# Tuning a minibinder for an actinomycete acyl-CoA thioesterase

The target is an acyl-CoA thioesterase from Actinomycetes.

Target sequence: MSRLGTGQAQSPPAAVPADDRALSLGRGTTGDDPVLDQLTSGENAFGWKWRIPYPYCHFSERIQMSGYLRQMEEVVDLFLADRGISIKQLLEDRKWIPVVPHSCVHVLDEALMEEDLYTVYTVEDVFKDFTYTSRMDCYVVREGRLVRTATGTITHGYAEIENRHDWSLVTFDDRVLRALGGKPAAG

Starting binder: HRRNKRTRYYVSRIGDFVIIPRLTISDEGPTMEVYLVPPDDLPEFDLDPDDIIDFDLDDFYYLF

Every structure here is computed, and every verdict on binding comes from a prediction about the interface rather than a measurement.

## The pairing strand and the binder's tail

What does Met32Phe/Tyr35His/Phe60Met/Phe64Met do to the starting binder, our first template? Its Met32 lies against target Met65 and pairs backbones with target Val105. Tyr35 rests on target His102, Phe60 on target Ser66 and Leu69, and Phe64 bonds backbone to backbone with target Met65.

Prediction: binding is much weaker, and the template stays. No reliable pose emerges, so any of these substitutions could be responsible.

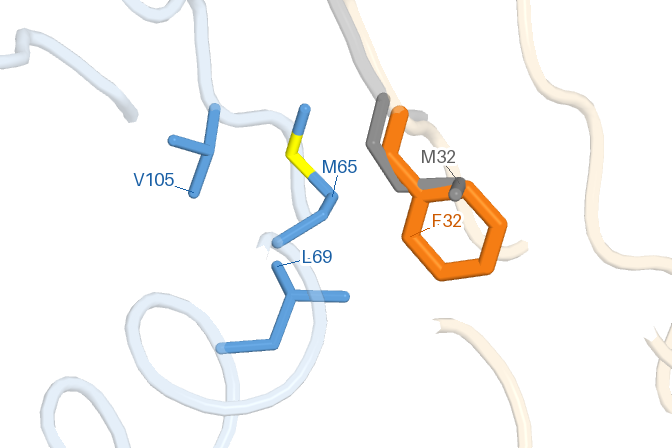
Met32Phe beside target Met65, Leu69 and Val105, with the old side chain gray, the new one orange and target residues blue. Dashes in these pictures mark polar contacts in a single prediction; the discussion ignores those that don't recur across predictions.

How does Pro30Thr/Leu36Ala fare? Binder Pro30 nestles against target Met65 and Val107, pairing backbones with the latter. Leu36 pairs with target Pro101 and leans on target Trp167.

Prediction: affinity falls sharply, with no dependable pose. Losing proline's rigidity and leucine's bulk may loosen both ends of the strand.

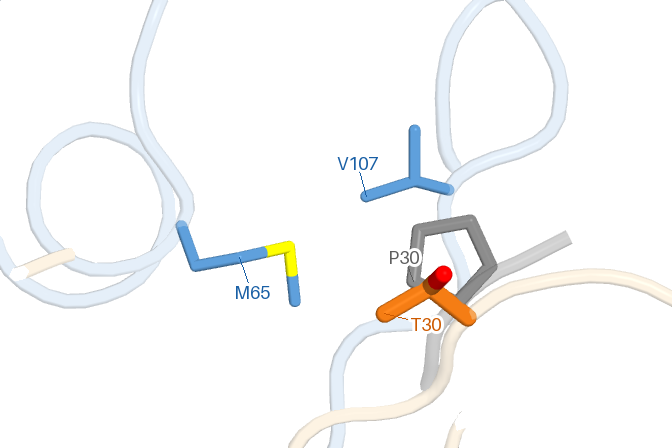
Pro30Thr with target Met65 and Val107.

What about Thr31Val/Phe64Tyr? Binder Thr31 touches and hydrogen-bonds to target His106, while Phe64 holds target Met65 through its backbone.

Prediction: the variant ranks far worse and cannot be placed confidently. Valine has threonine's shape without its hydroxyl, so a lost bond to the histidine is plausible, though Phe64Tyr may contribute.

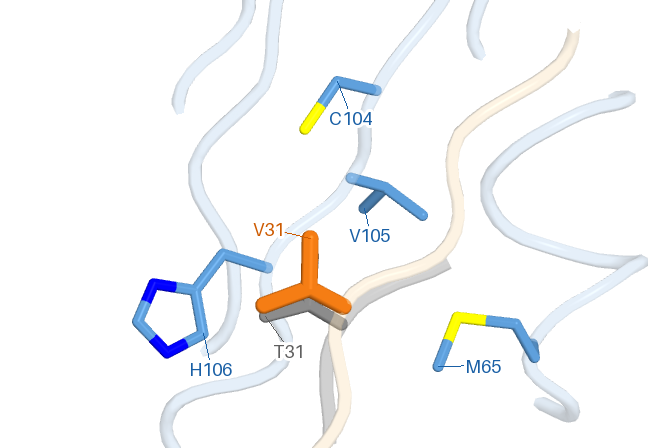
Thr31Val with target Cys104, Val105 and His106.

Where does Glu28Asp/Pro30Ala/Phe60Tyr/Tyr61Val lead? Binder Glu28 has a backbone-mediated hydrogen bond to target His106, and Pro30 sits on target Met65 and Val107. Phe60 and Tyr61 share target Ser66, reaching target Leu69 and Arg70 respectively.

Prediction: binding weakens greatly, and the pose is uncertain. Alanine and valine both offer less packing surface than the residues they replace, which may matter.

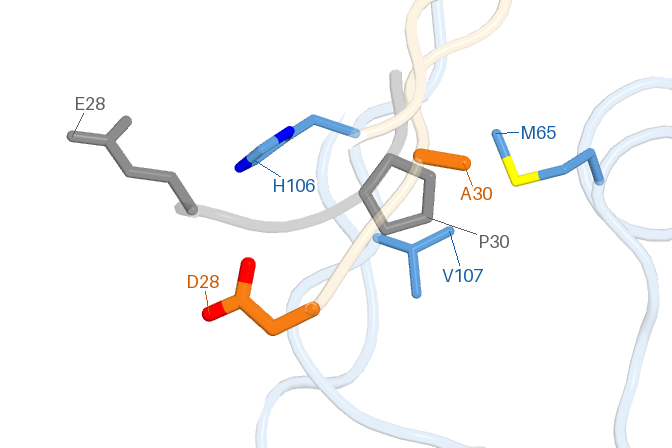
Pro30Ala and Glu28Asp, overlaid on the template's pose, with target Met65, His106 and Val107.

What follows from Asp16Ser/Glu33Arg/Leu36Ile/Phe64Glu? Binder Asp16 grazes target His165, and Glu33 hydrogen-bonds to target His102 beside target Cys104. Leu36 meets target Pro101 and Trp167, and Phe64 meets target Met65.

Prediction: affinity is far lower, and no convincing complex forms. Reversing the charge that faces the target's His102 is one suspect among several.

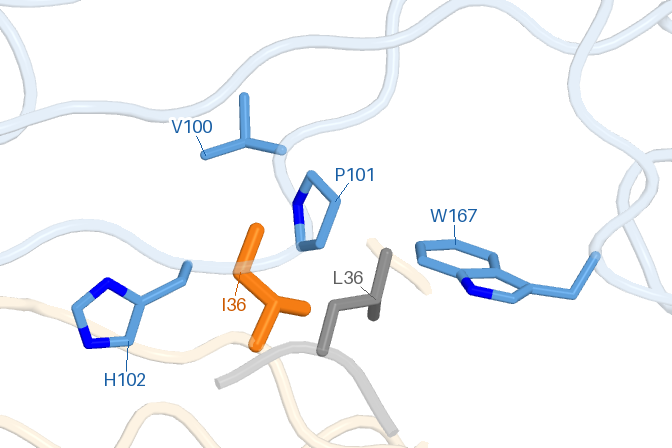
Leu36Ile, overlaid on the template's pose, with target Pro101, His102 and Trp167.

How is Val34Pro/Tyr61Leu received? Binder Val34 pairs backbones with target Ser103, and Tyr61 lies across target Ser66 and Arg70.

Prediction: it ranks much worse, without a trustworthy pose. Proline has no backbone NH to donate, so it probably interrupts the strand pairing, although the lost tyrosine could also count.

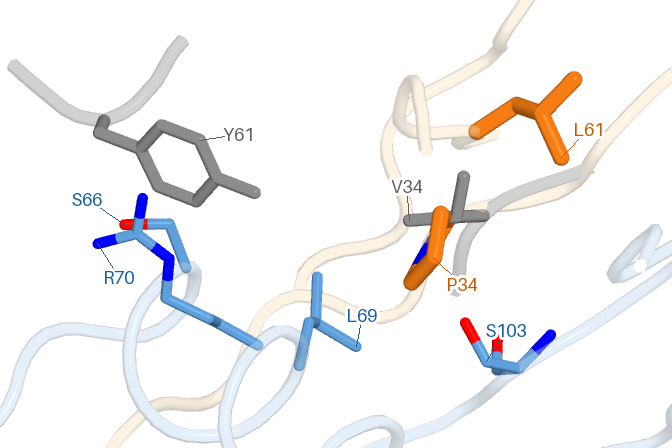
Val34Pro and Tyr61Leu, overlaid on the template's pose, with target Ser66, Leu69, Arg70 and Ser103.

What happens with Glu28Gln/Pro30Ile/Phe60Tyr/Tyr61Val? As before, binder Glu28 meets target His106, Pro30 meets target Met65 and Val107, and the aromatic pair covers target Ser66, Leu69 and Arg70.

Prediction: binding is again far weaker, with the pose unresolved. Both variants carrying Phe60Tyr/Tyr61Val also remove Pro30, so the two regions' effects cannot be separated.

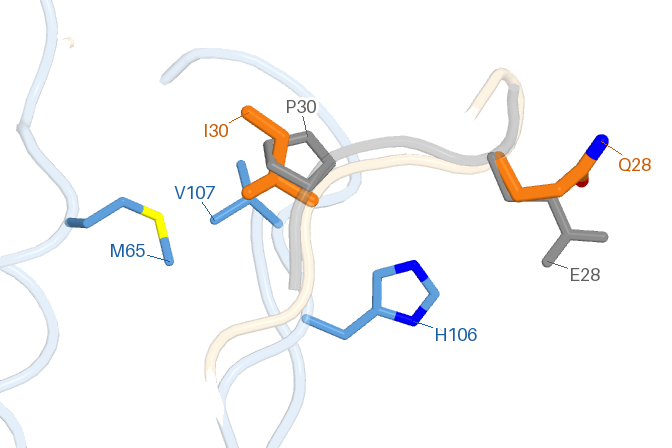
Pro30Ile and Glu28Gln with target Met65, His106 and Val107.

## The faces of the strand

What comes of Leu23Trp/Gly29Gln/Thr31Tyr/Met32Val? Binder Leu23 has no stable contact, and Gly29 skims target His106 and Val107. Thr31 bonds to target His106, while Met32 meets target Met65 and Val105.

Prediction: affinity drops steeply, and docking is unreliable. Three positions gain considerable bulk, so crowding is a reasonable guess.

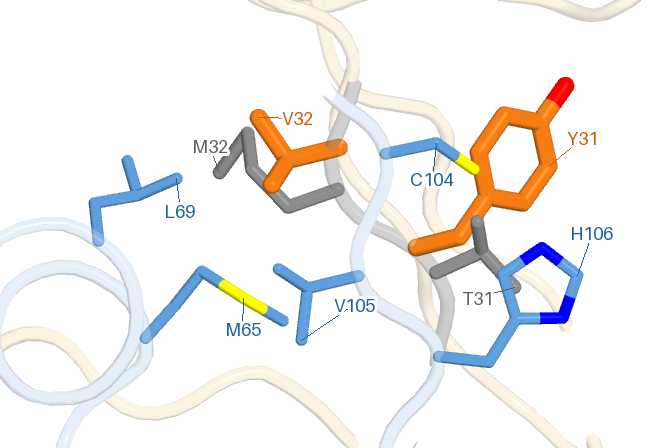
Met32Val and Thr31Tyr with target Met65, Leu69, Val105 and His106.

How does Met32Leu/Glu33Asp/Pro39Val/Tyr62Asp compare? Binder Met32 touches target Met65 and Val105, Glu33 touches target His102 and Cys104, and Tyr62 rests on target His58. Pro39 has no lasting contact.

Prediction: binding is much stronger, and this becomes the template. Leu32 keeps methionine's contacts and adds target Leu69, while binder Leu23 now reaches target Met65. Asp33 preserves glutamate's contacts, and neither Val39 nor Asp62 engages the target. Some packing disappears: binder Phe17 leaves target His165, Leu36 leaves target Trp167, and Phe60 leaves target Leu69. Leucine may fit the nonpolar patch more snugly, but no substitution is tested alone.

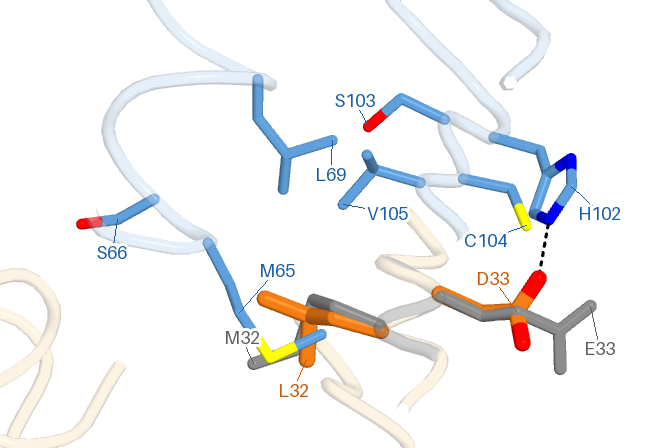
Met32Leu and Glu33Asp with target Met65, Leu69, His102, Cys104 and Val105.

What does Asp33Ser/Tyr35Ala do to this template? Both binder residues attend to target His102, Asp33 by a hydrogen bond and Tyr35 by packing. Asp33 also touches target Cys104.

Prediction: the design ranks far worse and loses its defined pose. Removing the carboxylate and the ring together probably leaves that histidine poorly held.

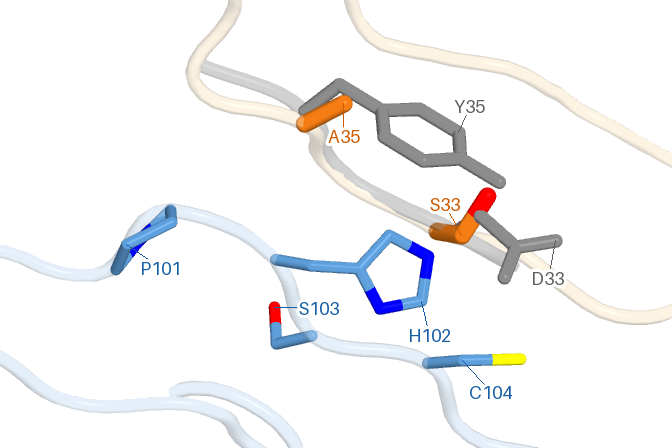
Asp33Ser and Tyr35Ala with target His102 and Cys104.

And Asp16Glu/Leu23Lys/Leu32Ile/Val34Ile? Binder Asp16 brushes target Arg164 and His165. Leu23 and Leu32 share target Met65, Leu32 also meets target Leu69 and Val105, and Val34 pairs with target Ser103.

Prediction: affinity is much lower, with no credible pose. Lysine brings charge to a greasy patch, and isoleucine, like the earlier valine at 32, branches close to the backbone. Either could spoil the fit.

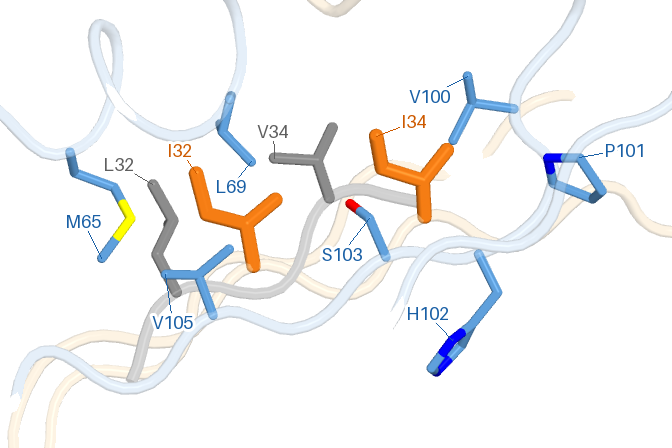
Leu32Ile and Val34Ile with target Met65, Leu69, Ser103 and Val105.

## The aromatic contacts

What is the effect of Phe17Leu/Tyr61His? Binder Phe17 rests on target Trp167. Tyr61 sits on target Ser66 and has a backbone-mediated hydrogen bond to target Gln64.

Prediction: the pair greatly weakens binding. Leu17 still reaches the tryptophan, but His61 only grazes target Arg70. Binder Phe60 and Phe64 also lose their packing and backbone bond, respectively, to target Ser66. This suggests that tyrosine helps seat the whole tail, though Phe17Leu may add to the loss.

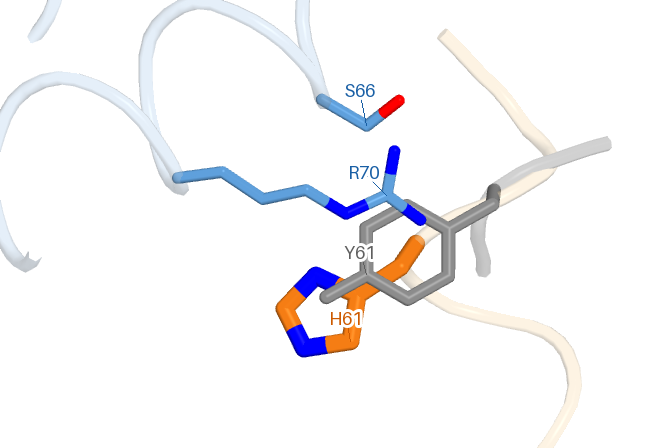
Tyr61His with target Ser66 and Arg70.

How does Tyr35Trp/Asp59Glu perform? Binder Tyr35 lies on target His102, whereas Asp59 has no regular partner on the target.

Prediction: affinity rises, and both substitutions enter the template. Trp35 stays on the histidine, and Glu59 makes no steady contact. The broader indole ring may cover the histidine better, although an indirect effect of Glu59 remains possible.

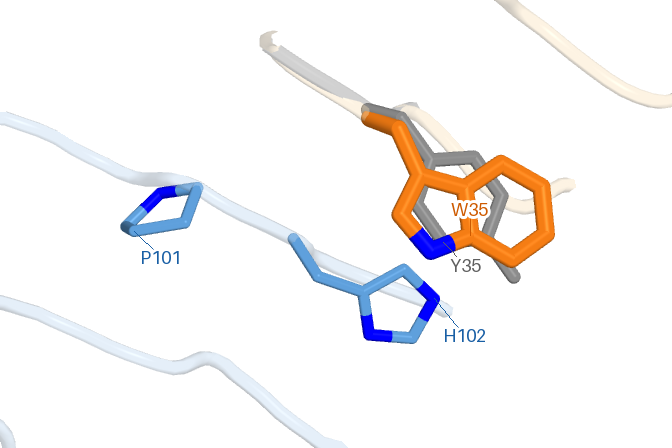
Tyr35Trp with target Pro101 and His102.

What does Leu36Phe/Ile52Val bring? Binder Leu36 now contributes only its backbone pairing with target Pro101, and Ile52 sits in a loop with no stable target contact.

Prediction: binding is stronger, so the template takes both. Phe36 keeps the backbone bond and Val52 gains no partner, which leaves the improvement unexplained by the contacts.

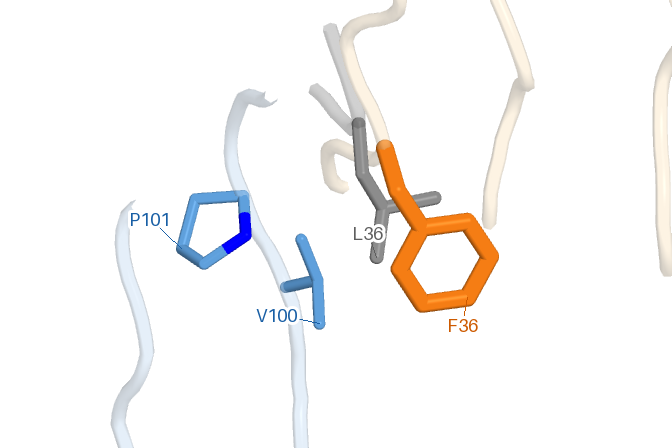
Leu36Phe with target Val100 and Pro101.

## The polar contacts and the surrounding scaffold

What happens under Asp33Asn/Leu63Arg? Binder Asp33 bonds to target His102 and touches target Cys104, while Leu63 has no consistent contact.

Prediction: this step ranks far worse. Asn33 retains both contacts and Arg63 finds none, but binder Val34 loses the packing it has acquired against target Leu69. The negative charge at 33 may matter beyond the hydrogen bond, which would fit the arginine and serine variants too. Arg63 might instead disturb the binder's helix.

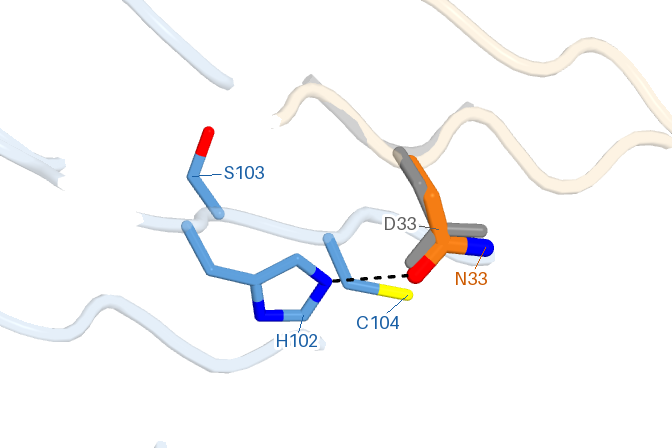
Asp33Asn with target His102, Ser103 and Cys104.

Where does Ile25Thr/Leu47Ile land? Neither binder residue, Ile25 in a strand or Leu47 in a loop, steadily touches the target.

Prediction: affinity falls a long way. The replacements make no steady contact either, so the interface offers no explanation. Altered packing within the binder is one possibility.

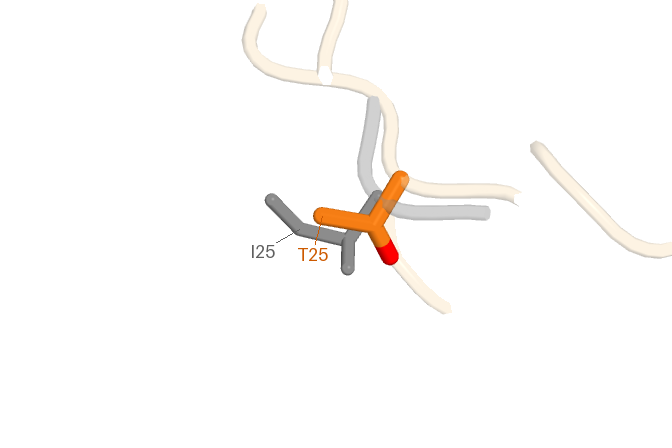
Ile25Thr, with no target residue close enough to draw.

How about Thr31Asp/Trp35Phe/Phe36His/Tyr61Met? Binder Thr31 bonds to target His106, Trp35 covers target His102, and Phe36 pairs with target Pro101. Tyr61 engages target Gln64, Ser66 and Arg70.

Prediction: binding is far weaker, and no pose is secure. The strand and tail anchors change together, so the blame cannot be narrowed.

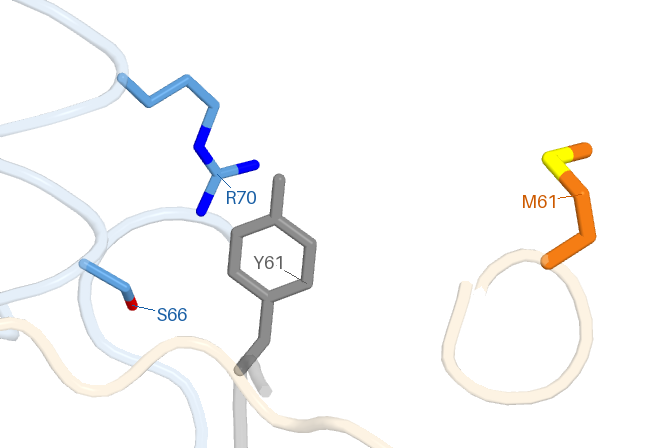
Tyr61Met, overlaid on the template's pose, with target Ser66 and Arg70.

What does Arg2Asp/Asp58Glu change? Binder Arg2, in a loop, and Asp58, in a helix, both lack persistent target contacts.

Prediction: affinity is essentially unchanged, and the template stays. Neither new residue engages the target, which likely explains why even a charge reversal passes unnoticed.

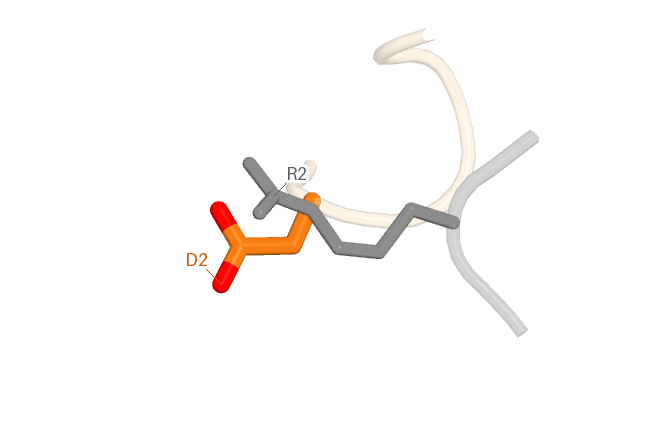
Arg2Asp, with the old binder overlaid on the new pose and no target residue close enough to draw.

## What this target wants

The best design carries Met32Leu/Glu33Asp/Tyr35Trp/Leu36Phe/Pro39Val/Ile52Val/Asp59Glu/Tyr62Asp. Its modelled interface is confident, and its predicted binding is far stronger than the starting binder's.

Final binder: HRRNKRTRYYVSRIGDFVIIPRLTISDEGPTLDVWFVPVDDLPEFDLDPDDVIDFDLDEFYDLF

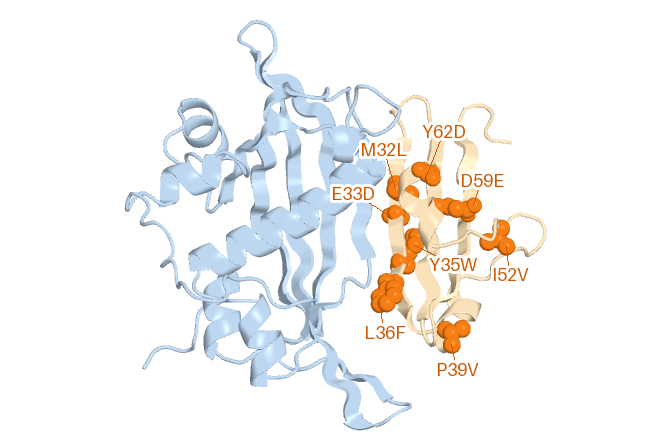
The final complex, with the target pale blue, the binder pale orange and side chains that differ from the start as orange spheres.

The predictions favor an unbroken binder strand whose residues 30, 32, 34 and 36 pair backbones with target Val107, Val105, Ser103 and Pro101. On one face they favor nonpolar side chains: Pro30, Leu32 and Val34, helped by Leu23, cover target Met65 and Leu69. On the other they favor a small hydroxyl group, Thr31, at target His106, and a short acid with a broad ring, Asp33 and Trp35, at target His102.

The preferred design also has aromatics around the strand: Phe36 at its end, Phe17 on target Trp167, and Phe60 and Tyr61 on target Ser66. Tyr61 extends to target Arg70, and the backbone of Phe64 holds target Met65 and Ser66.

Every step replacing Pro30, Thr31 or Tyr61 ranks far worse, as do those putting proline at 34, charge at 23 or a non-acidic residue at 33. Because substitutions always come in groups, these are patterns to avoid rather than isolated effects. The predictions also counsel care with the binder's Ile25 and Leu47, despite their lack of steady target contacts.